# A nanobody against HypA: reading the interface

The starting design is a nanobody (VHH) that lays its CDR2 along a strand of its target, the hydrogenase nickel incorporation protein HypA from Bacillota, while all three CDRs reach a neighbouring helix. All structures and binding outcomes here are computed predictions, with no laboratory measurement behind them.

Target sequence: MHDTILLSKISEELKNICETNNINKVKTFTVIVNHRSHVNEENLYEHLQNFNSKLVGKWTKINIEREDIQDQTAILKSIQGEQNEN

Starting nanobody: EVQLVESGGGVVQPGRSLRLSCAASGFTFSSLYMHWVRQAPGKGLEWIGNISPTGILFYNPSLKSLVTISRDDSTNTLYLQMNSLRAEDTAIYYCARGSGAPYGNLGELDYWGKGTLVTVSS

Folding the sequences together gives this model.
């Protein structure tokens, strides 16, 4: 995994956003990376599940879009998920 | 003392590009989320987007195609690149610091600059 640092950055920001917004399970997660990035749906899912198994699982759809952005950064385009019943 | 000073505003023609800067001082810039917000004449505040301490971006979906946010921690500067400007992009543009919450919870922004005026006019 040549993009381990970027995967960690994305994971930390997803965690922060979900905590701030009381999201307990991520249903969809769309991320934009550059065309040369090795980040893809499979390796992002594996990374997220290894570190956030309650938040991300088989119920999660991950979408990767590619645009002409800087290396080692990402745009978190959208996050949708479930909260506890309140 | 915390200071955020925006610059780069002015009058531009429709279809042109403009880059705004925000110079930060008085706090550890590299450790905070930085945001851009704008206010068009007679309208409410519109959150543009943020950039995390590690460079991860989140944008207002309606504006994503028009703007690019970046930061330079070595010069304590936040940037907003705007492309293909339209008359409706006329606004005061503010930089602000705060948390990483997505979309427009402007109450989380604890310090704001005075803003810089962008007027898009022929």
């Amino acid at each position: 995994m040549h993009d381990t640092i970027l995967l960690s950055k994305i994971s930390e920001e997803l965690k922060n956003i979900c905590e701030t917004n009381n999201i307990n399970k991520v249903k969809t997660f769309t991320v934009i990376v550059n065309h040369r990035s090795h980040v893809n749906e499979e390796n992002l899912y594996e990374h997220l599940q290894n570190f956030n198994s309650k938040l991300v699982g088989k119920w999660t759809k991950i979408n990767i879009e590619r645009e002409d952005i800087q290396d080692q950064t990402a745009i978190l385009k959208s996050i949708q998920g479930e909260q506890n019943e309140n | 003392e915390v200071q955020l000073v925006e610059s780069g505003g002015g009058v531009v023609q429709p279809g042109r590009s403009l880059r705004l800067s925000c110079a930060a001082s008085g706090f550890t810039f590299s450790s905070l989320y930085m945001h851009w917000v704008r206010q068009a004449p007679g309208k409410g505040l519109e959150w543009i987007g943020n950039i995390s301490p590690t460079g991860i971006l989140f944008y207002n979906p309606s504006l994503k195609s028009l703007v690019t946010i970046s930061r330079d921690d070595s010069t304590n500067t936040l940037y907003l690149q705007m492309n293909s400007l339209r008359a409706e992009d006329t606004a005061i543009y503010y930089c602000a610091r705060g948390s990483g919450a997505p979309y427009g919870n402007l109450g989380e922004l604890d310090y704001w600059g005075k803003g810089t005026l962008v007027t898009v006019s022929s």

Numbering runs sequentially along each chain and follows no antibody scheme. The nanobody's Leu57 forms backbone-to-backbone hydrogen bonds with HypA's Ala74 and Leu76. Around it, Gly55 makes a backbone hydrogen bond to target Thr73, Ile56 lies between helix and strand, Phe58 rests on target Leu76, and Tyr59 on target Ile75. Framework Lys64 forms a salt bridge with target Glu67. On the helix side, the nanobody's Tyr33 hydrogen-bonds to target Glu13 and Asn16, and its Pro102 meets target Ile17 and Asn21.

Every mutation is in the nanobody. Each mutant is built on and compared with the reference, the best design so far, initially the starting design.

## CDR2 along the target strand

Problem: What follows from arginine in place of Tyr33 and phenylalanine in place of Leu57?

Solution: A large predicted loss. The mutant has no reliable placement on HypA, so its contacts are unknown. Removing tyrosine's hydrogen bonds to the helix or crowding target Ile75 could each be responsible.

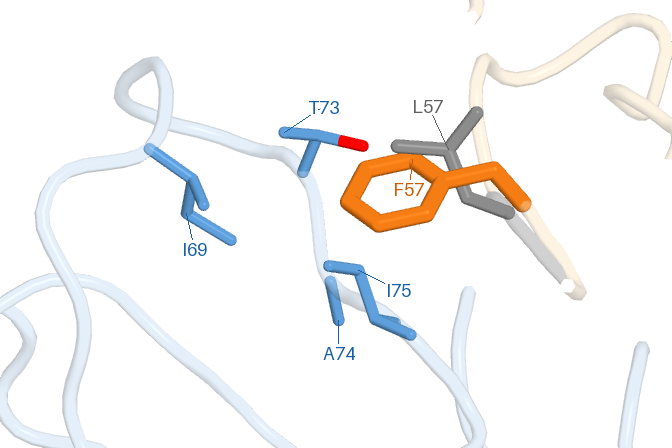
Phenylalanine in place of Leu57, overlaid on the reference pose near target Ala74 and Ile75, with the old side chain gray, the new one orange and target residues blue. The close-ups each come from a single predicted structure, whose polar contacts are dashed; the text goes by what most predictions agree on, which may be fewer bonds.

Problem: How does a mutant fare with glutamate in place of Gly55 and tryptophan in place of Leu57?

Solution: Computed binding goes down sharply, and no dependable pose emerges. Both original residues bond to HypA through their backbones, so added charge or bulk may hinder that close approach.

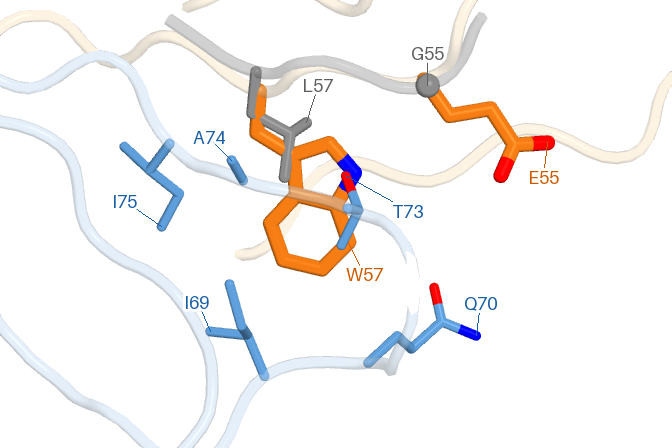
Glutamate at 55 and tryptophan at 57, overlaid on the reference pose near target Gln70, Thr73 and Ile75.

Problem: What does tyrosine in place of Leu57 do alone?

Solution: It brings a large predicted loss. Leucine lies against target Ile75, whereas the tyrosine mutant cannot be placed with confidence. A rigid, polar-tipped ring probably fits poorly beside the paired backbones.

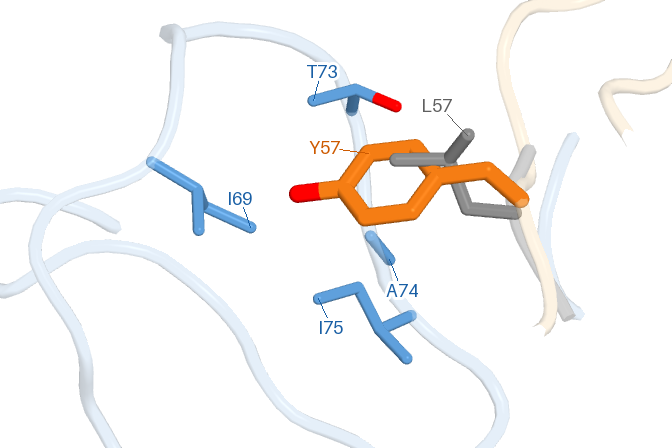
Tyrosine at 57, overlaid on the reference pose near target Thr73, Ala74 and Ile75.

Problem: What happens with leucine in place of Phe58 and arginine in place of Tyr59?

Solution: Computed binding goes up sharply, and this mutant becomes the reference. Leu58 keeps the contact with target Leu76 and adds target Ile17. Arg59 still lies on target Ile75 and takes over the salt bridge to Glu67 from the nanobody's Lys64. Lys64 also leaves target Ile32, and binder Ile56 leaves target Thr73. Arginine's long stem and charged tip plausibly suit a greasy patch beside an acid, though the pair leaves each mutation's share unresolved.

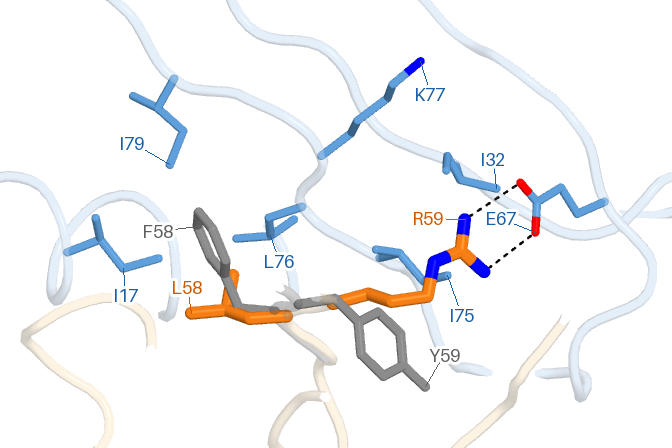
Leucine at 58 and arginine at 59, with target Ile17, Glu67, Ile75 and Leu76.

Problem: What comes of lysine in place of Leu58 and tyrosine in place of Arg59?

Solution: The predicted loss is large, and the pose is uncertain. Tyrosine cannot keep the salt bridge to target Glu67, and lysine would bring a charge to nonpolar target Ile17 and Leu76. Either could matter.

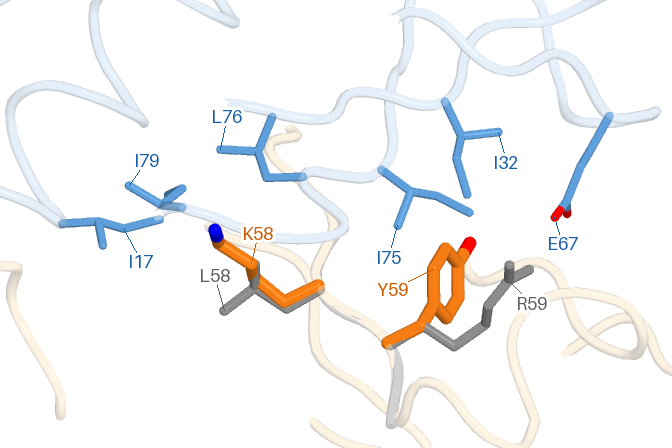
Lysine at 58 and tyrosine at 59, overlaid on the reference pose near target Ile17, Glu67 and Leu76.

## The helix face and the strand beside it

Problem: How does leucine in place of Tyr33 compare?

Solution: Computed binding drops steeply. Tyrosine presses against target Glu13 and hydrogen-bonds to it, while leucine only grazes it. Binder Gly55 also loses its bond to target Thr73. The position seems to need tyrosine's reach and hydroxyl.

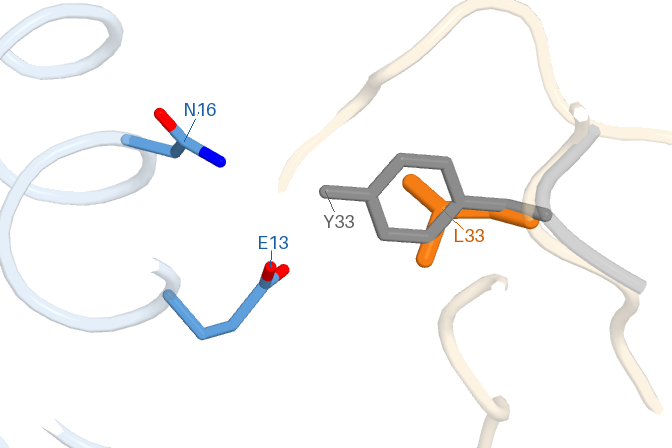
Leucine at 33, with target Glu13 and Asn16.

Problem: What is the effect of phenylalanine in place of Leu57 and tryptophan in place of Leu58?

Solution: A large predicted loss. The backbone pairing survives, Phe57 adds packing against target Ala74, and Trp58 adds target Ile79. Binder Ile56 and Pro102 also pick up target Thr73 and Ile17, respectively. These richer contacts do not explain the result.

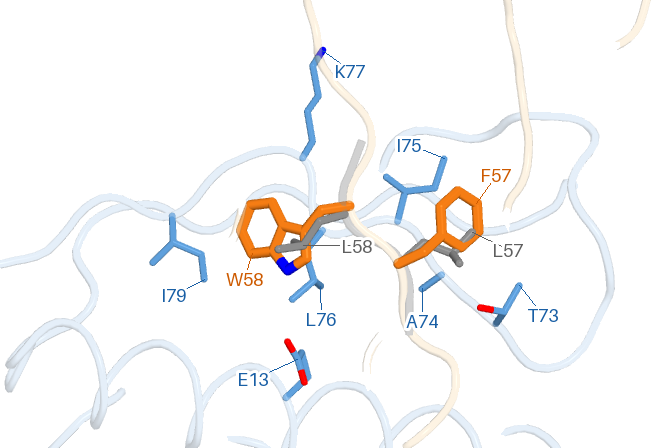
Phenylalanine at 57 and tryptophan at 58, with target Ala74, Ile75, Leu76 and Ile79.

Problem: What about tryptophan in place of Leu57 alone?

Solution: Computed binding goes down. Tryptophan keeps the backbone bonds and the contact with target Ile75, and both it and binder Ile56 now touch target Thr73. However, binder Leu58 comes off target Leu76, suggesting that the large ring fits at its neighbour's expense.

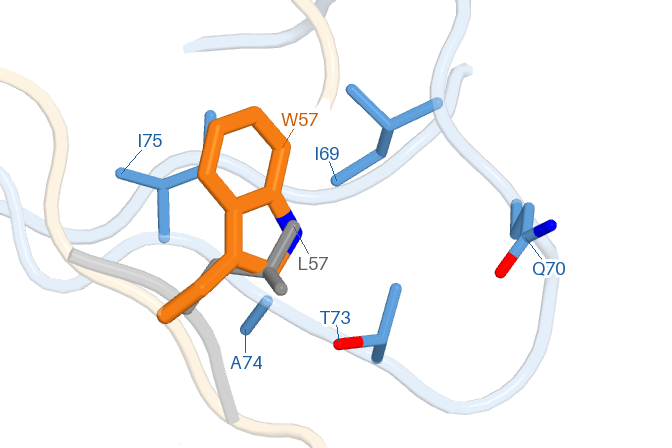
Tryptophan at 57, with target Thr73, Ala74 and Ile75.

Problem: What results from phenylalanine in place of Leu58 and isoleucine in place of Arg59?

Solution: The mutant shows a large predicted loss. Phenylalanine meets target Ile17 and Leu76 as leucine does. Isoleucine stays on target Ile75 but cannot pair with Glu67. The missing salt bridge is a likely contributor, although this mutant does not isolate it.

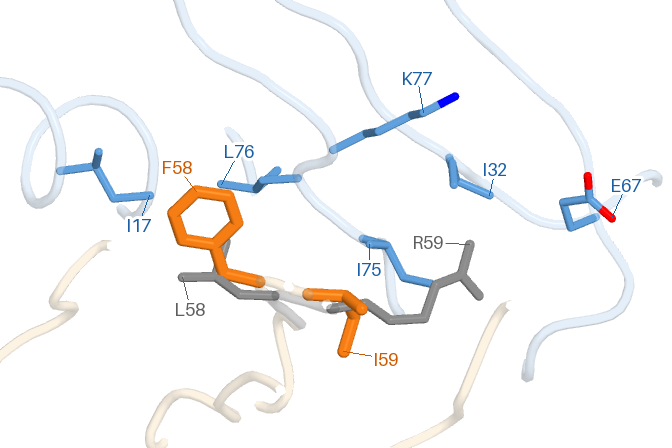
Phenylalanine at 58 and isoleucine at 59, with target Ile17, Glu67, Ile75 and Leu76.

Problem: How do isoleucine in place of Tyr33 and phenylalanine in place of Tyr103 fare?

Solution: Computed binding falls far, with no trustworthy pose. In the reference, Tyr103 only brushes target Asn21, while Tyr33 bonds to target Glu13. Given leucine's result at 33, that position is the stronger suspect.

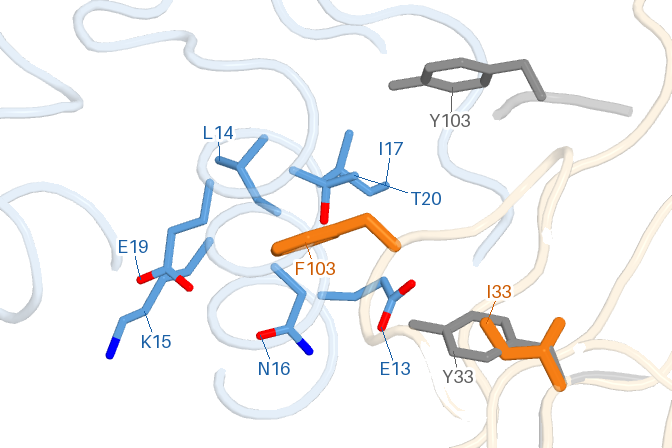
Isoleucine at 33 and phenylalanine at 103, overlaid on the reference pose near target Glu13, Asn16 and Thr20.

Problem: What happens with asparagine in place of Tyr33 and aspartate in place of Leu58?

Solution: A large predicted loss follows, and the placement is unreliable. Asparagine can hydrogen-bond but may be too short to reach target Glu13. Aspartate would put a charge where leucine covers target Ile17 and Leu76.

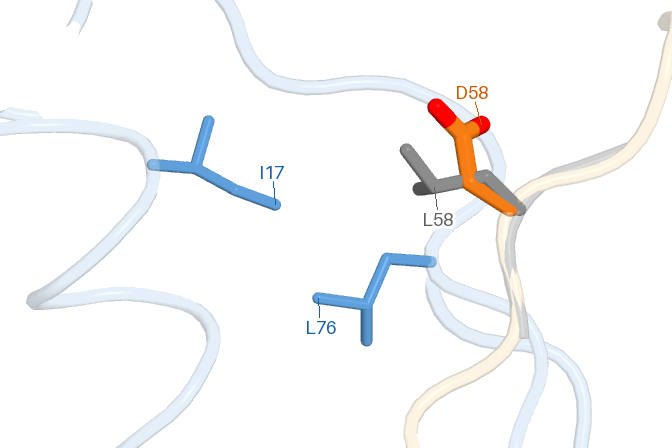
Aspartate at 58, overlaid on the reference pose near target Ile17 and Leu76.

## CDR2 and the target loop

Problem: What do valine in place of Ser52 and isoleucine in place of Leu57 do?

Solution: Computed binding goes down sharply. Valine, like serine, scarcely reaches target Glu13, and isoleucine keeps leucine's strand contacts, but binder Gly55 loses its bond to target Thr73. Both new side chains branch close to the backbone, which may shift CDR2.

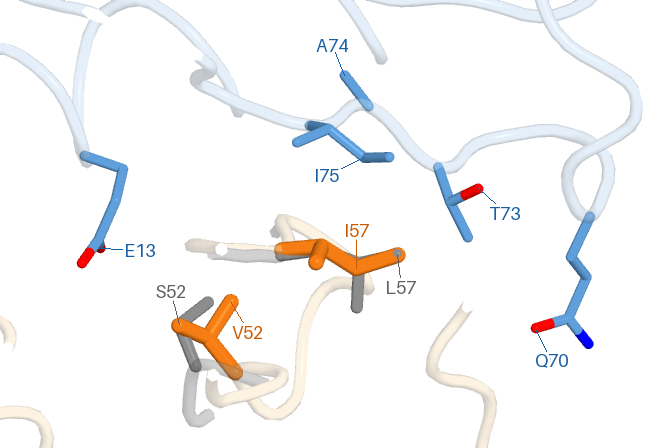
Valine at 52 and isoleucine at 57, with target Glu13, Thr73 and Ile75.

Problem: What follows from threonine in place of Gly55?

Solution: A predicted gain, and this mutant becomes the reference. The backbone bond to target Thr73 persists. Elsewhere, framework Thr68 gains a hydrogen bond to target Gln70, and binder Pro102 settles against target Asn16 and Ile17. The benefit may therefore be indirect, through how the nanobody sits.

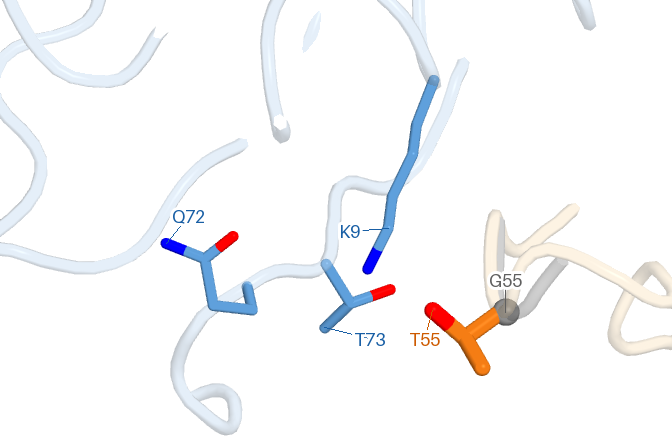
Threonine at 55, with target Lys9, Gln72 and Thr73.

Problem: How does valine in place of Thr55 compare?

Solution: It gives a large predicted loss, with no reliable pose to show whether the bond to target Thr73 survives. Valine resembles threonine in shape but has a methyl for its hydroxyl. Since glycine is tolerated, the hydroxyl seems helpful rather than essential, and purely nonpolar bulk seems unwelcome.

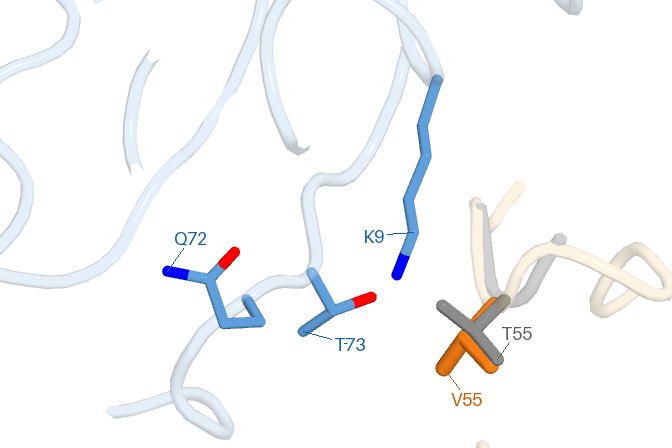
Valine at 55, overlaid on the reference pose near target Lys9, Gln72 and Thr73.

## The nonpolar patch and its acidic rim

Problem: What comes of phenylalanine in place of Ser52 and valine in place of Leu58?

Solution: Computed binding drops steeply, and the complex is not confidently modelled. A ring at 52 might crowd target Glu13, which serine only skims, while valine may be too short to span target Ile17 and Leu76.

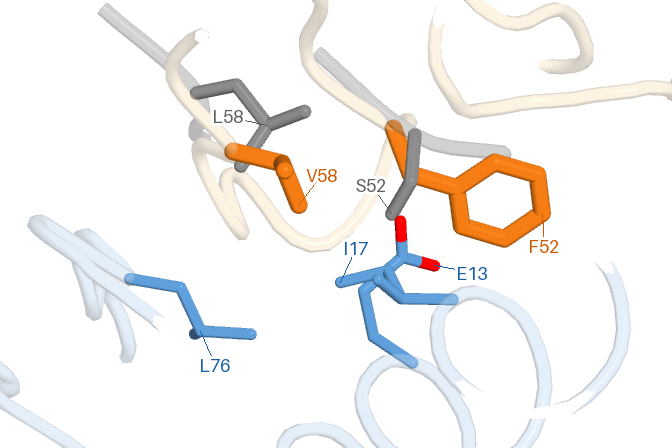
Phenylalanine at 52 and valine at 58, overlaid on the reference pose near target Glu13, Ile17 and Leu76.

Problem: What is the effect of tyrosine in place of Leu32 and glutamine in place of Leu58?

Solution: A predicted loss. Neither residue at 32 holds a lasting contact with HypA. Glutamine trades leucine's packing for glancing contacts with target Ile17, Ile75 and Leu76, and the contacts that binder Thr68 and Pro102 gain with Thr55 disappear. Poorer nonpolar packing at 58 is the likelier cause.

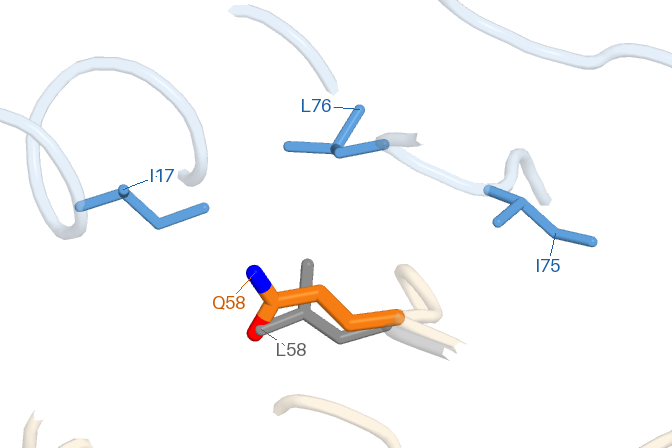
Glutamine at 58, with target Ile17, Ile75 and Leu76.

Problem: What does isoleucine in place of Arg59 do alone?

Solution: Computed binding goes down sharply. The contact with target Ile75 remains, but the salt bridge to target Glu67 is gone. With no other mutation present, this supports the inference that arginine's charge matters.

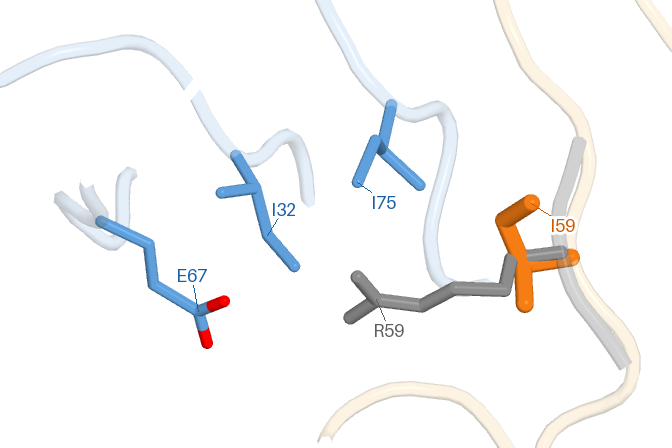
Isoleucine at 59, with target Ile32, Glu67 and Ile75.

## The whole interface

The best design has threonine in place of Gly55, leucine in place of Phe58 and arginine in place of Tyr59. It shows a large predicted gain over the start, and its interface is confidently modelled.

Final nanobody: EVQLVESGGGVVQPGRSLRLSCAASGFTFSSLYMHWVRQAPGKGLEWIGNISPTTILLRNPSLKSLVTISRDDSTNTLYLQMNSLRAEDTAIYYCARGSGAPYGNLGELDYWGKGTLVTVSS

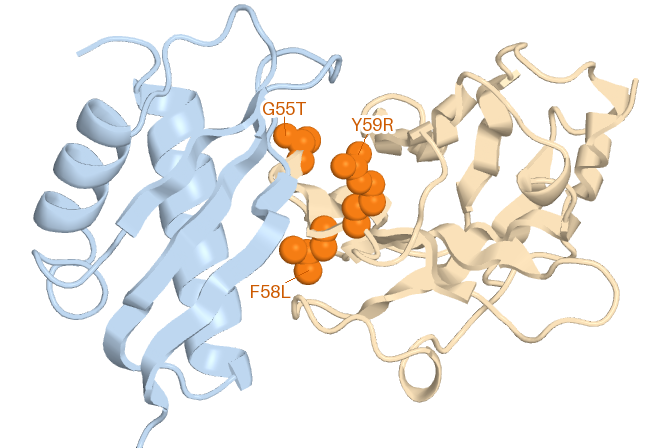
The final complex, with HypA pale blue, the nanobody pale orange and the side chains that differ from the start as orange spheres.

The predictions favor a binder whose CDR2 pairs with the backbone of HypA's Ala74 and Leu76. They prefer leucine at 57 over target Ile75, and arginine at 59 to reach target Glu67. Leucine at 58 appears to suit target Ile17 and Leu76, although that position is never changed alone. Small, polar threonine is preferred at 55, and tyrosine at 33 for its hydrogen bond to target Glu13. The nanobody's Ile56, Pro102 and Tyr103 add packing along the helix, and its framework Thr68 and Ile69 hydrogen-bond to target Gln70.

The predictions disfavor aromatic rings at 57, valine at 55, and losing either the hydrogen bond at 33 or the positive charge at 59. Paired mutations also caution against polar or charged residues at 58 and larger ones at 52. Extra contacts from bulkier side chains do not in themselves raise computed binding to this target.